Engineer: This site on a bacterial DUF2442 domain-containing protein mixes arginines and glutamates with aromatic rings, prolines and loop backbone. An antibody Fv has to accommodate both kinds of charge while covering the nonpolar surface between them.

The target sequence is: MEFLPSVIRAEYRGGYRLHLTFNDNSQGTVDFARWFNGPIFEPLKDQGYFRRFFLEGGTVSWPNGADIAPETLYEHATSGQPA

The starting Fv is: VH: DVQLQESGPSLVKPSQTLSLTCSVTGDSITNKEWSWIRKFPGNRLEYMGYVNYVGDSGYNPSLKSRISITRDTSKNQYYLDLNSVTTEDTATYYCANLRYGYWGQGTLVTVSA VL: DIVLTQSPATLSVTPGNSVSLSCRASQSVGRNLHWYQQKSHESPRLLIKFASILESGIPSRFSGSGSGTDFTLSINSVETEDFGMYFCQQPHAEIDTFGGGTKLEIK

The predicted pose of the binder on its target:
């Protein structure tokens, strides 16, 4: 059975970076600016709006409905990217 | 399961501070973004501001010099303070989570000498 | 701030007929527009989210359409329980805003 990652904690680390904790207790810091392509992500370029994130459906979401697949976040968080 | 309930005075004198509490049950306030909205006589709604997942607050620019929205995670409550009120601040005040459509029942606050 | 302009201000309709309510944004909000209903002495009720997604428990006679700056809430075959205020709301910009509302009343 494949592991289904889920974000259980997210902490702001400046800029567009969040430190994520997953349901297997792995952690990593992810820079979300890489995904700011397309209309739904455009408002996130405002750091004030970016900071309005919350957890929903096992991932990070914003009031306008933007989100990133939890598997994508897991891959980037656990790839050894710096904090 | 999530319920919101406003509490506070129904009558406030001009120039004083209006202070309201929203009590949340069924979820932790640290898990979502919470807002204050008011409805004026004549049925106009005004978004007042929020406190979000990280504890930041944001405010309607028209109120920015007079408004404060804060939270107390140990009580699972969040608060509205509106300074220097006038009769134009008479309205029904709601706490809400707009993403999920959760609203309190609203509390009428009258500002009168 | 994004201004949401709703029209008409008041709409009189005989039950059984269909209506459309308009909301226009001063700048594009993509599909980030929600519709609320508020009846007398009740809290607002979420009807439509993200322009066109019907909220669970809302009757299928309600529908939403539009994107960008022009949005429409449609009610097919209005029922007596539908009379009240209707508001659009946007969560796209840093601060949310509401439209001025449309009152739906019996003709």
């Amino acid at each position: 059975m494949e592991f289904l990652p889920s974000v259980i904690r997210a902490e702001y680390r400046g800029g567009y970076r969040l430190h994520l904790t997953f349901n297997d207790n792995s952690q990593g810091t992810v820079d979300f600016a890489r995904w700011f392509n397309g209309p739904i992500f455009e408002p996130l370029k405002d750091q004030g709006y970016f900071r309005r994130f919350f957890l929903e459906g096992g991932t990070v979401s914003w009031p306008n409905g933007a989100d990133i697949a939890p598997e994508t976040l897991y891959e980037h968080a656990t790839s050894g990217q710096p904090a | 399961d999530v319920q919101l309930q406003e509490s506070g005075p129904s009558l406030v004198k001009p120039s004083q501070t209006l202070s309201l509490t929203c009590s949340v049950t069924g979820d932790s306030i640290t898990n979502k973004e919470w807002s204050w909205i008011r409805k004026f006589p004549g049925n106009r709604l005004e978004y007042m501001g929020y406190v979000n997942y990280v504890g930041d607050s944001g405010y309607n620019p028209s109120l920015k010099s007079r408004i404060s929205i804060t939270r107390d995670t140990s009580k699972n409550q969040y608060y509205l303070d509106l300074n220097s009120v006038t009769t134009e601040d008479t309205a029904t005040y709601y706490c809400a989570n707009l993403r999920y459509g959760y609203w309190g029942q609203g509390t009428l606050v009258t500002v009168s000498a | 701030d994004i201004v949401l302009t709703q029209s008409p201000a008041t709409l009189s309709v005989t039950p059984g007929n269909s209506v459309s309510l308009s909301c226009r944004a001063s700048q594009s909000v993509g599909r980030n527009l929600h519709w609320y209903q508020q009846k007398s002495h009740e809290s607002p009720r979420l009807l439509i989210k993200f322009a066109s997604i019907l909220e669970s428990g809302i009757p299928s006679r309600f529908s939403g359409s539009g994107s960008g700056t022009d949005f429409t809430l449609s009610i097919n075959s209005v029922e007596t329980e539908d009379f009240g205020m209707y508001f659009c709301q946007q969560p796209h910009a840093e601060i949310d805003t509401f439209g001025g509302g449309t009152k739906l009343e019996i003709k």

Analyst: All structures and binding effects here are computed, not measured. Numbering runs sequentially along each chain, and the baseline is the best design so far.

Engineer: Does VH Val54Ile with VL Pro91Ser/His92Tyr bind more tightly than the starting design?

Analyst: No, it is predicted to bind less tightly. VH Ile54 adds target Arg51 to the existing Phe53 contact, and VL Tyr92 rests on target Pro43 as histidine does. VL Ser91 keeps the backbone hydrogen bond to target Tyr49 but loses proline's packing against Pro63, a possible cost.

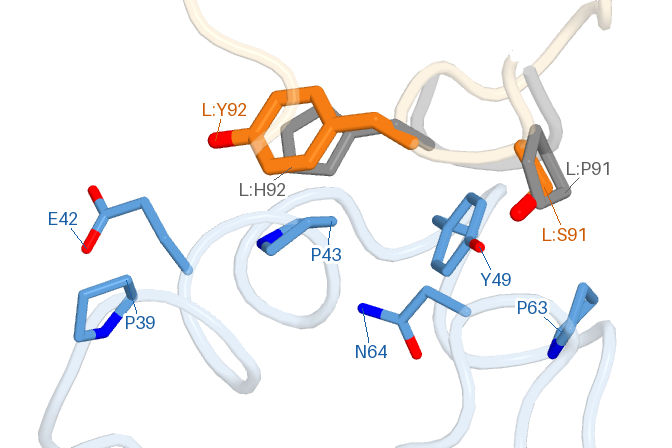
VL Pro91Ser/His92Tyr near target Pro43, Tyr49 and Pro63, with old side chains gray, new ones orange and target residues blue. Dashes in these pictures mark polar contacts in a single prediction; the text counts only contacts that most of the models share.

Engineer: Does VH Asp56Glu/Tyr100Asn with VL His92Tyr improve affinity?

Analyst: No, predicted affinity drops. VH Glu56 preserves the salt bridge to target Arg51, VH Asn100 still hydrogen-bonds to target Glu56, and VL Tyr92 still covers target Pro43. However, the unchanged VH Arg99 loses its hydrogen bond to the target's Trp62 backbone, perhaps because its neighbor is smaller.

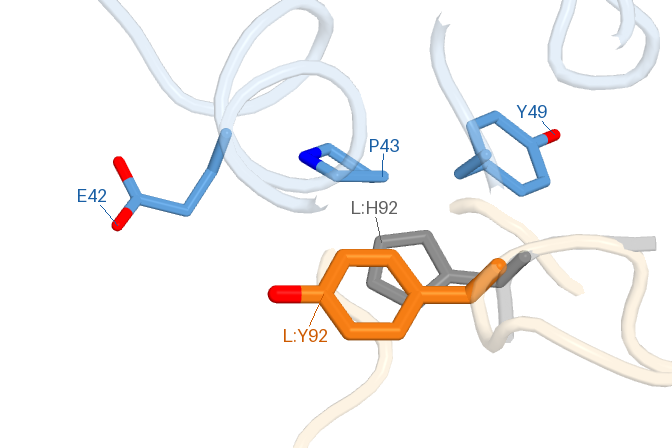
VL His92Tyr beside target Glu42, Pro43 and Tyr49.

Engineer: Would VL Asn32Ala/Pro91Ser outcompete the baseline?

Analyst: Yes, by a large predicted margin, so it becomes the baseline. Ala32 retains asparagine's contact with target Asn64. This time Ser91 both packs against target Pro63 and hydrogen-bonds to its backbone, something proline cannot do. VL Glu94 also reaches target Gly48. The smaller residue at 32 may let serine settle in, though neither replacement is tested alone.

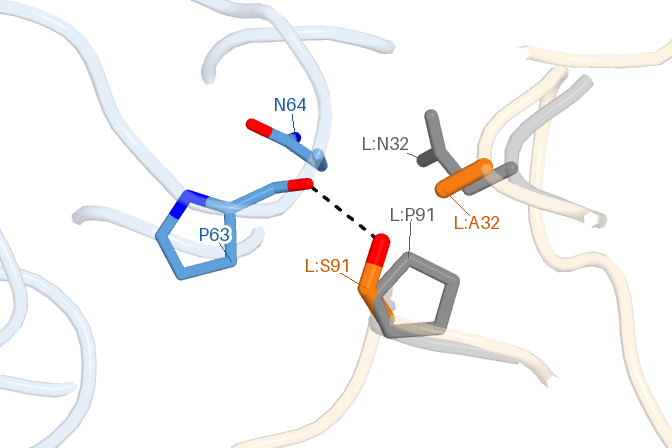
VL Asn32Ala/Pro91Ser against target Pro63 and Asn64.

Engineer: Does VH Glu33Gln/Tyr50Ala with VL Ile95Tyr sacrifice binding strength?

Analyst: Yes, predicted strength falls. Neutral VH Gln33 gives up the salt bridge to target Arg52, and VH Ala50 lacks the ring that lies against that arginine. VL position 95 only grazes it either way. Losing both charge pairing and cover at Arg52 probably outweighs a new hydrogen bond from VH Tyr53 to the target's Ala10 backbone.

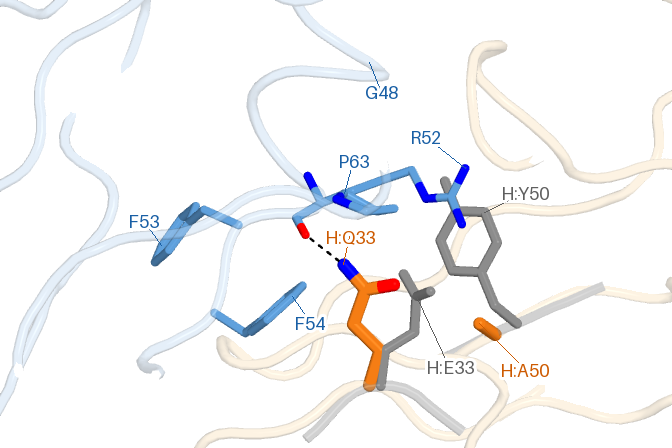
VH Glu33Gln/Tyr50Ala around target Arg52, Phe53 and Pro63.

Engineer: Does VH Asp56Gln/Arg99Leu with VL His34Val bind more tightly than the baseline?

Analyst: No, less tightly in the prediction. VH Leu99 still meets target Phe54, but cannot reproduce arginine's salt bridge to target Glu56 or its bond to the Trp62 backbone. VH Gln56 forfeits the salt bridge to target Arg51, and VL Val34 drops a marginal touch on target Pro63. The missing charge pairs are the likely cause.

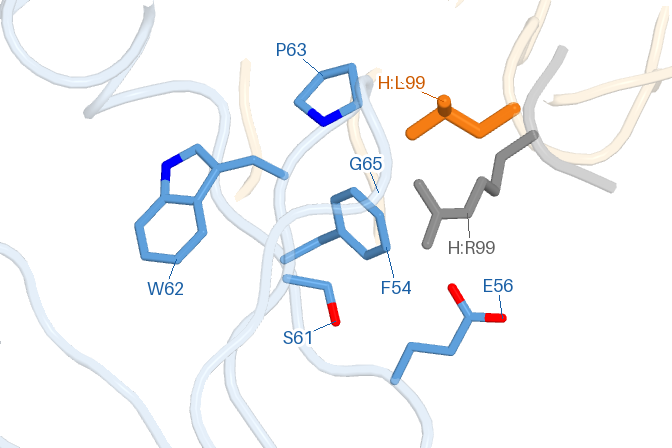
VH Arg99Leu near target Phe54, Glu56 and Trp62.

Engineer: Is affinity improved by VL Phe50Tyr/Ser91Arg?

Analyst: No, predicted affinity drops sharply. Tyr50 covers target Asn64 and Gly65 as phenylalanine does. Arg91 loses serine's hydrogen bond to the target's Pro63 backbone and brings positive charge close to target Arg52, which suggests repulsion. VH Arg99 also lets go of target Trp62.

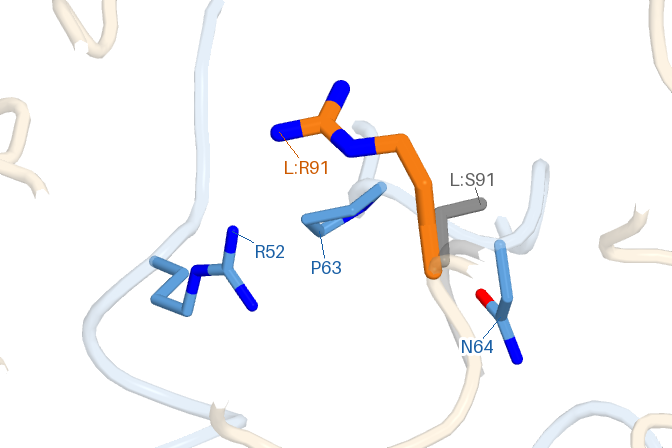
VL Ser91Arg near target Arg52, Pro63 and Asn64.

Engineer: Would VH Tyr53Phe with VL Phe50Tyr/Ala93Val outcompete the baseline?

Analyst: No, it is expected to lose. Without the hydroxyl, VH Phe53 keeps target Phe53, Phe54 and Leu55 but no longer reaches Ala10. VL Tyr50 gains a hydrogen bond to the target's Pro63 backbone, while VL position 93 stays peripheral. VH Arg99 again loses target Trp62, and VH Asn52 slips off target Arg52. No single cause stands out.

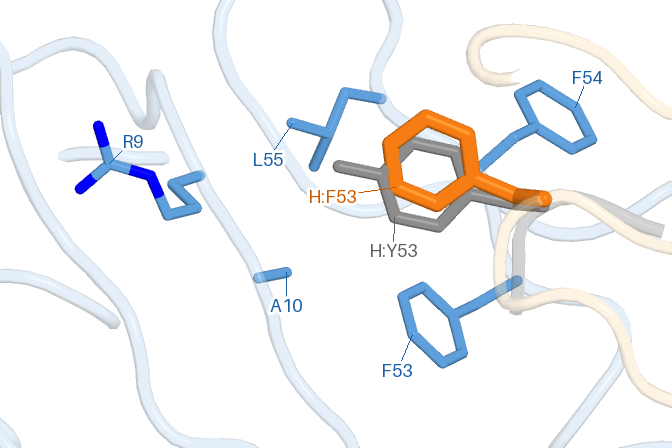
VH Tyr53Phe against target Ala10, Phe53, Phe54 and Leu55.

Engineer: Does VH Asn52Ser with VL Ala32Ile/Glu94Tyr cost binding strength?

Analyst: Yes, the modelled binding weakens. VH Ser52 loses asparagine's hydrogen bond to the target's Arg51 backbone and its packing on Arg52. VL Ile32 still meets target Asn64. VL Tyr94 removes a negative charge near target Asp46, but also loses the Gly48 contact and a backbone hydrogen bond to Arg52, which may cost more than it saves.

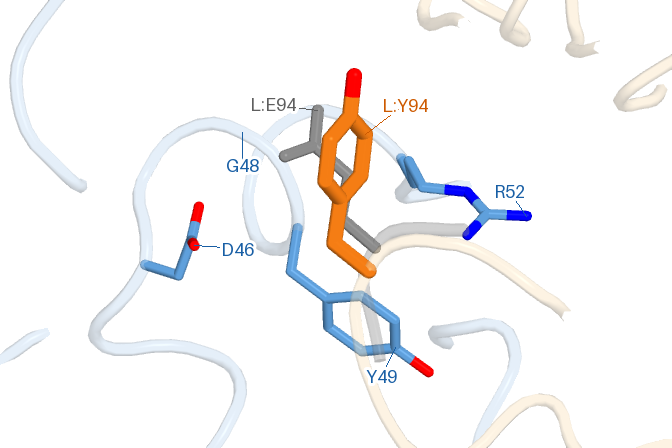
VL Glu94Tyr near target Asp46, Gly48, Tyr49 and Arg52.

Engineer: Does VH Tyr53Arg/Tyr100Arg with VL Phe50Met bind more tightly?

Analyst: No, less tightly, as computed. VH Arg53 hydrogen-bonds to the target's Ala10 backbone but abandons Phe54 and Leu55, nonpolar surface that probably suits a ring better. VL Met50 keeps phenylalanine's contacts. Despite its complementary charge, VH Arg100 loses tyrosine's hold on target Glu56. VH Arg99 also parts from that glutamate and from Trp62, ending up near target Arg52.

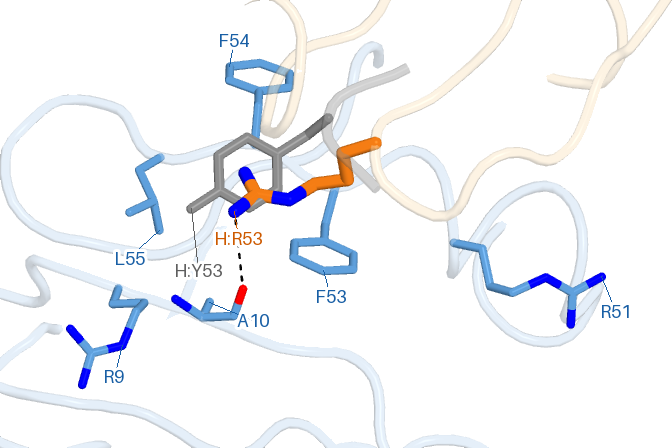
VH Tyr53Arg beside target Ala10, Phe53, Phe54 and Leu55.

Engineer: Does affinity improve with VH Tyr100Phe and VL Ala32Lys/Phe50Tyr?

Analyst: No, predicted affinity falls steeply, and no reliable bound arrangement emerges, so the new contacts are unknown. VH Phe100 lacks the hydroxyl that bonds to target Glu56. VL Lys32 puts a long, charged chain where alanine meets target Asn64, which VL position 50 also covers. Either change could contribute.

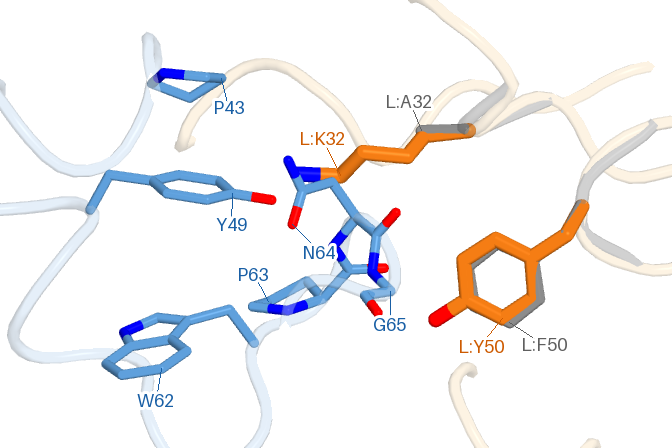
VL Ala32Lys/Phe50Tyr laid onto the baseline's pose, near target Pro63, Asn64 and Gly65.

Engineer: Would VH Asn52Glu/Tyr53Ile/Arg99Lys outcompete the baseline?

Analyst: No, it is predicted to lose badly, and its placement is too uncertain to assign contacts. The replacements remove the amide that bonds to the target's Arg51 backbone, the ring across target Phe53, Phe54 and Leu55, and the guanidinium linking target Glu56 and Trp62. Lysine keeps the charge but may not span both partners.

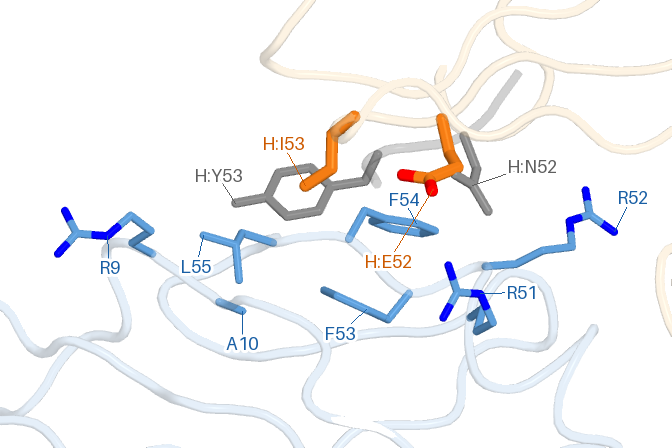
VH Asn52Glu/Tyr53Ile laid onto the baseline's pose, near target Arg51, Phe53, Phe54 and Leu55.

Engineer: Does VH Tyr50Met/Asp56Ser with VL Ala32Val sacrifice binding strength?

Analyst: Yes, a great deal of predicted strength is lost. VH Met50 still lies against target Arg52, while VH Ser56 reduces the salt bridge with target Arg51 to a hydrogen bond. VL Val32 still touches target Asn64, but VL Ser91 loses both its packing and its hydrogen bond at target Pro63. Crowding by the branched valine is one possible explanation.

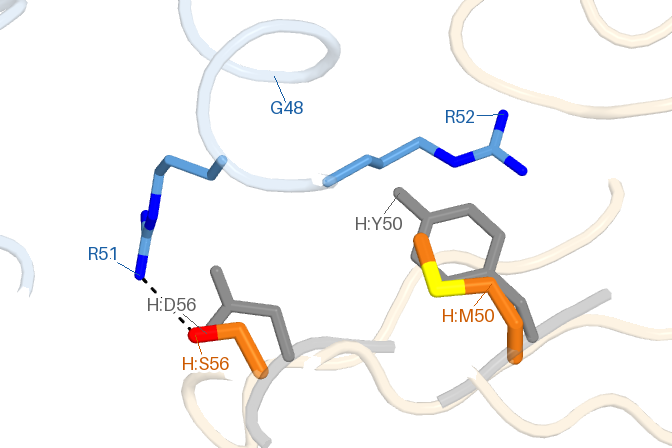
VH Tyr50Met/Asp56Ser beside target Arg51 and Arg52.

Engineer: Does VH Ser28Leu with VL Gly30Asp/His92Tyr bind more tightly than the baseline?

Analyst: Yes, it is predicted to bind more tightly and becomes the new baseline. VL Asp30 reaches target Pro39, where glycine has no stable contact. VL Tyr92 keeps target Pro43 and adds hydrogen bonds to the Pro39 backbone and, through its own backbone, to Tyr49. VL Ser91 gains a backbone bond with target Asn64, while VH position 28 stays off the interface. Tyr92 makes neither new bond in the earlier trials, so its value probably depends on its surroundings.

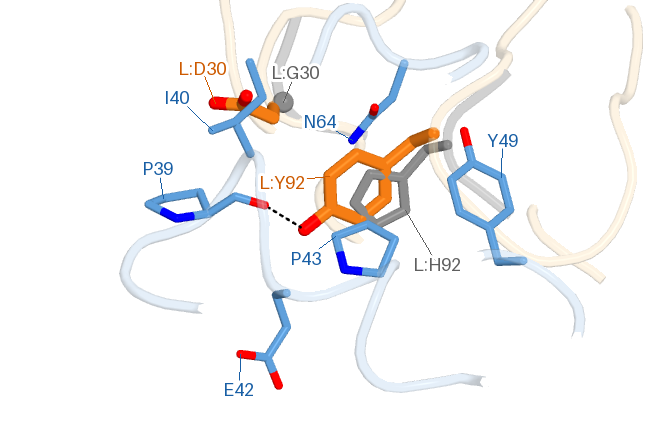
VL Gly30Asp/His92Tyr near target Pro39, Pro43 and Tyr49.

Engineer: Does VH Asn52Thr/Arg99Ser with VL Asp30Phe improve affinity?

Analyst: No, predicted affinity drops heavily, with no trustworthy model of the complex. VH Ser99 is short and uncharged, so it is unlikely to replace arginine at target Phe54, Glu56 and Trp62. The contacts of VH Asn52 with target Arg51 and VL Asp30 with target Pro39 are also at stake, so the cause cannot be isolated.

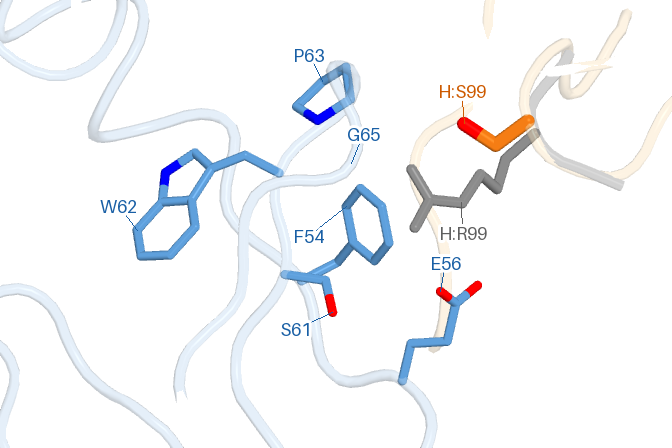
VH Arg99Ser laid onto the baseline's pose, near target Phe54, Glu56 and Trp62.

Engineer: Would VH Asn52Ser/Val54Ile/Asp56Glu outcompete the baseline?

Analyst: Yes, it is expected to win, and it is carried forward. Ser52 gives up the hydrogen bond to the target's Arg51 backbone, but the larger Ile54 packs against both Arg51 and Phe53, and VH Glu56 maintains the salt bridge to Arg51. The added packing may compensate. Each replacement appears earlier in a losing combination, so a group's result is no verdict on its members.

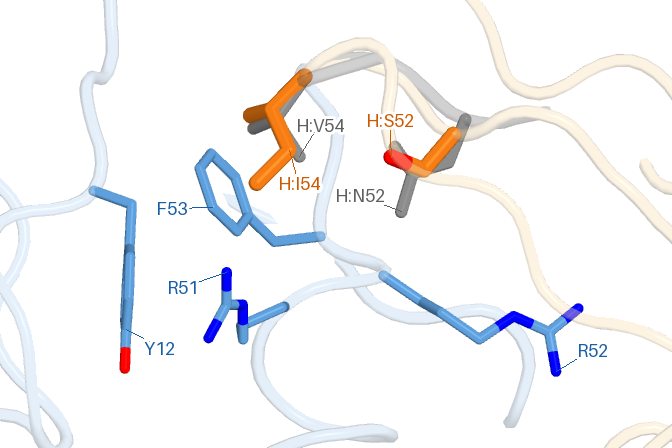
VH Asn52Ser/Val54Ile near target Arg51, Arg52 and Phe53.

Engineer: Which design is best overall?

Analyst: That last one, carrying VH Ser28Leu/Asn52Ser/Val54Ile/Asp56Glu and VL Gly30Asp/Asn32Ala/Pro91Ser/His92Tyr. Its interface is modelled with confidence, and its predicted binding is far better than the starting design's.

Its sequence is: VH: DVQLQESGPSLVKPSQTLSLTCSVTGDLITNKEWSWIRKFPGNRLEYMGYVSYIGESGYNPSLKSRISITRDTSKNQYYLDLNSVTTEDTATYYCANLRYGYWGQGTLVTVSA VL: DIVLTQSPATLSVTPGNSVSLSCRASQSVDRALHWYQQKSHESPRLLIKFASILESGIPSRFSGSGSGTDFTLSINSVETEDFGMYFCQQSYAEIDTFGGGTKLEIK

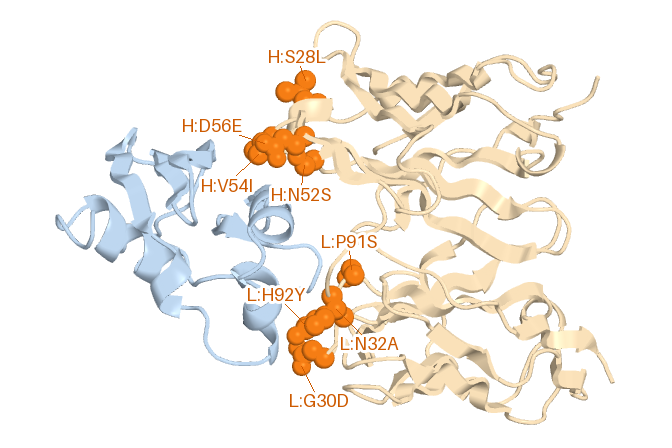
The final complex, with the target pale blue, the binder pale orange and side chains that differ from the start as orange spheres.

Engineer: What does this target want from a binder?

Analyst: The predictions favor acids facing its arginines: VH Glu33 and VL Asp96 at target Arg52, with VH Tyr50 packed alongside, and an acid at VH 56 for target Arg51. They favor VH Arg99 and Tyr100 at target Glu56, VH Tyr53 across target Phe53, Phe54 and Leu55, and an aliphatic residue at VH 54.

Along the target's Pro63 to Gly65 loop, they favor small VL Ala32 and Ser91 beside VL Phe50. VL Asp30 and Tyr92 extend the interface to target Pro39, and VL Glu94 holds Arg52 through its backbone.

They disfavor neutralizing the salt bridges, adding positive charge near target Arg52, enlarging VL 32 or 91, and replacing VH Arg99. Because every trial combines replacements, these preferences are inferences from groups of changes.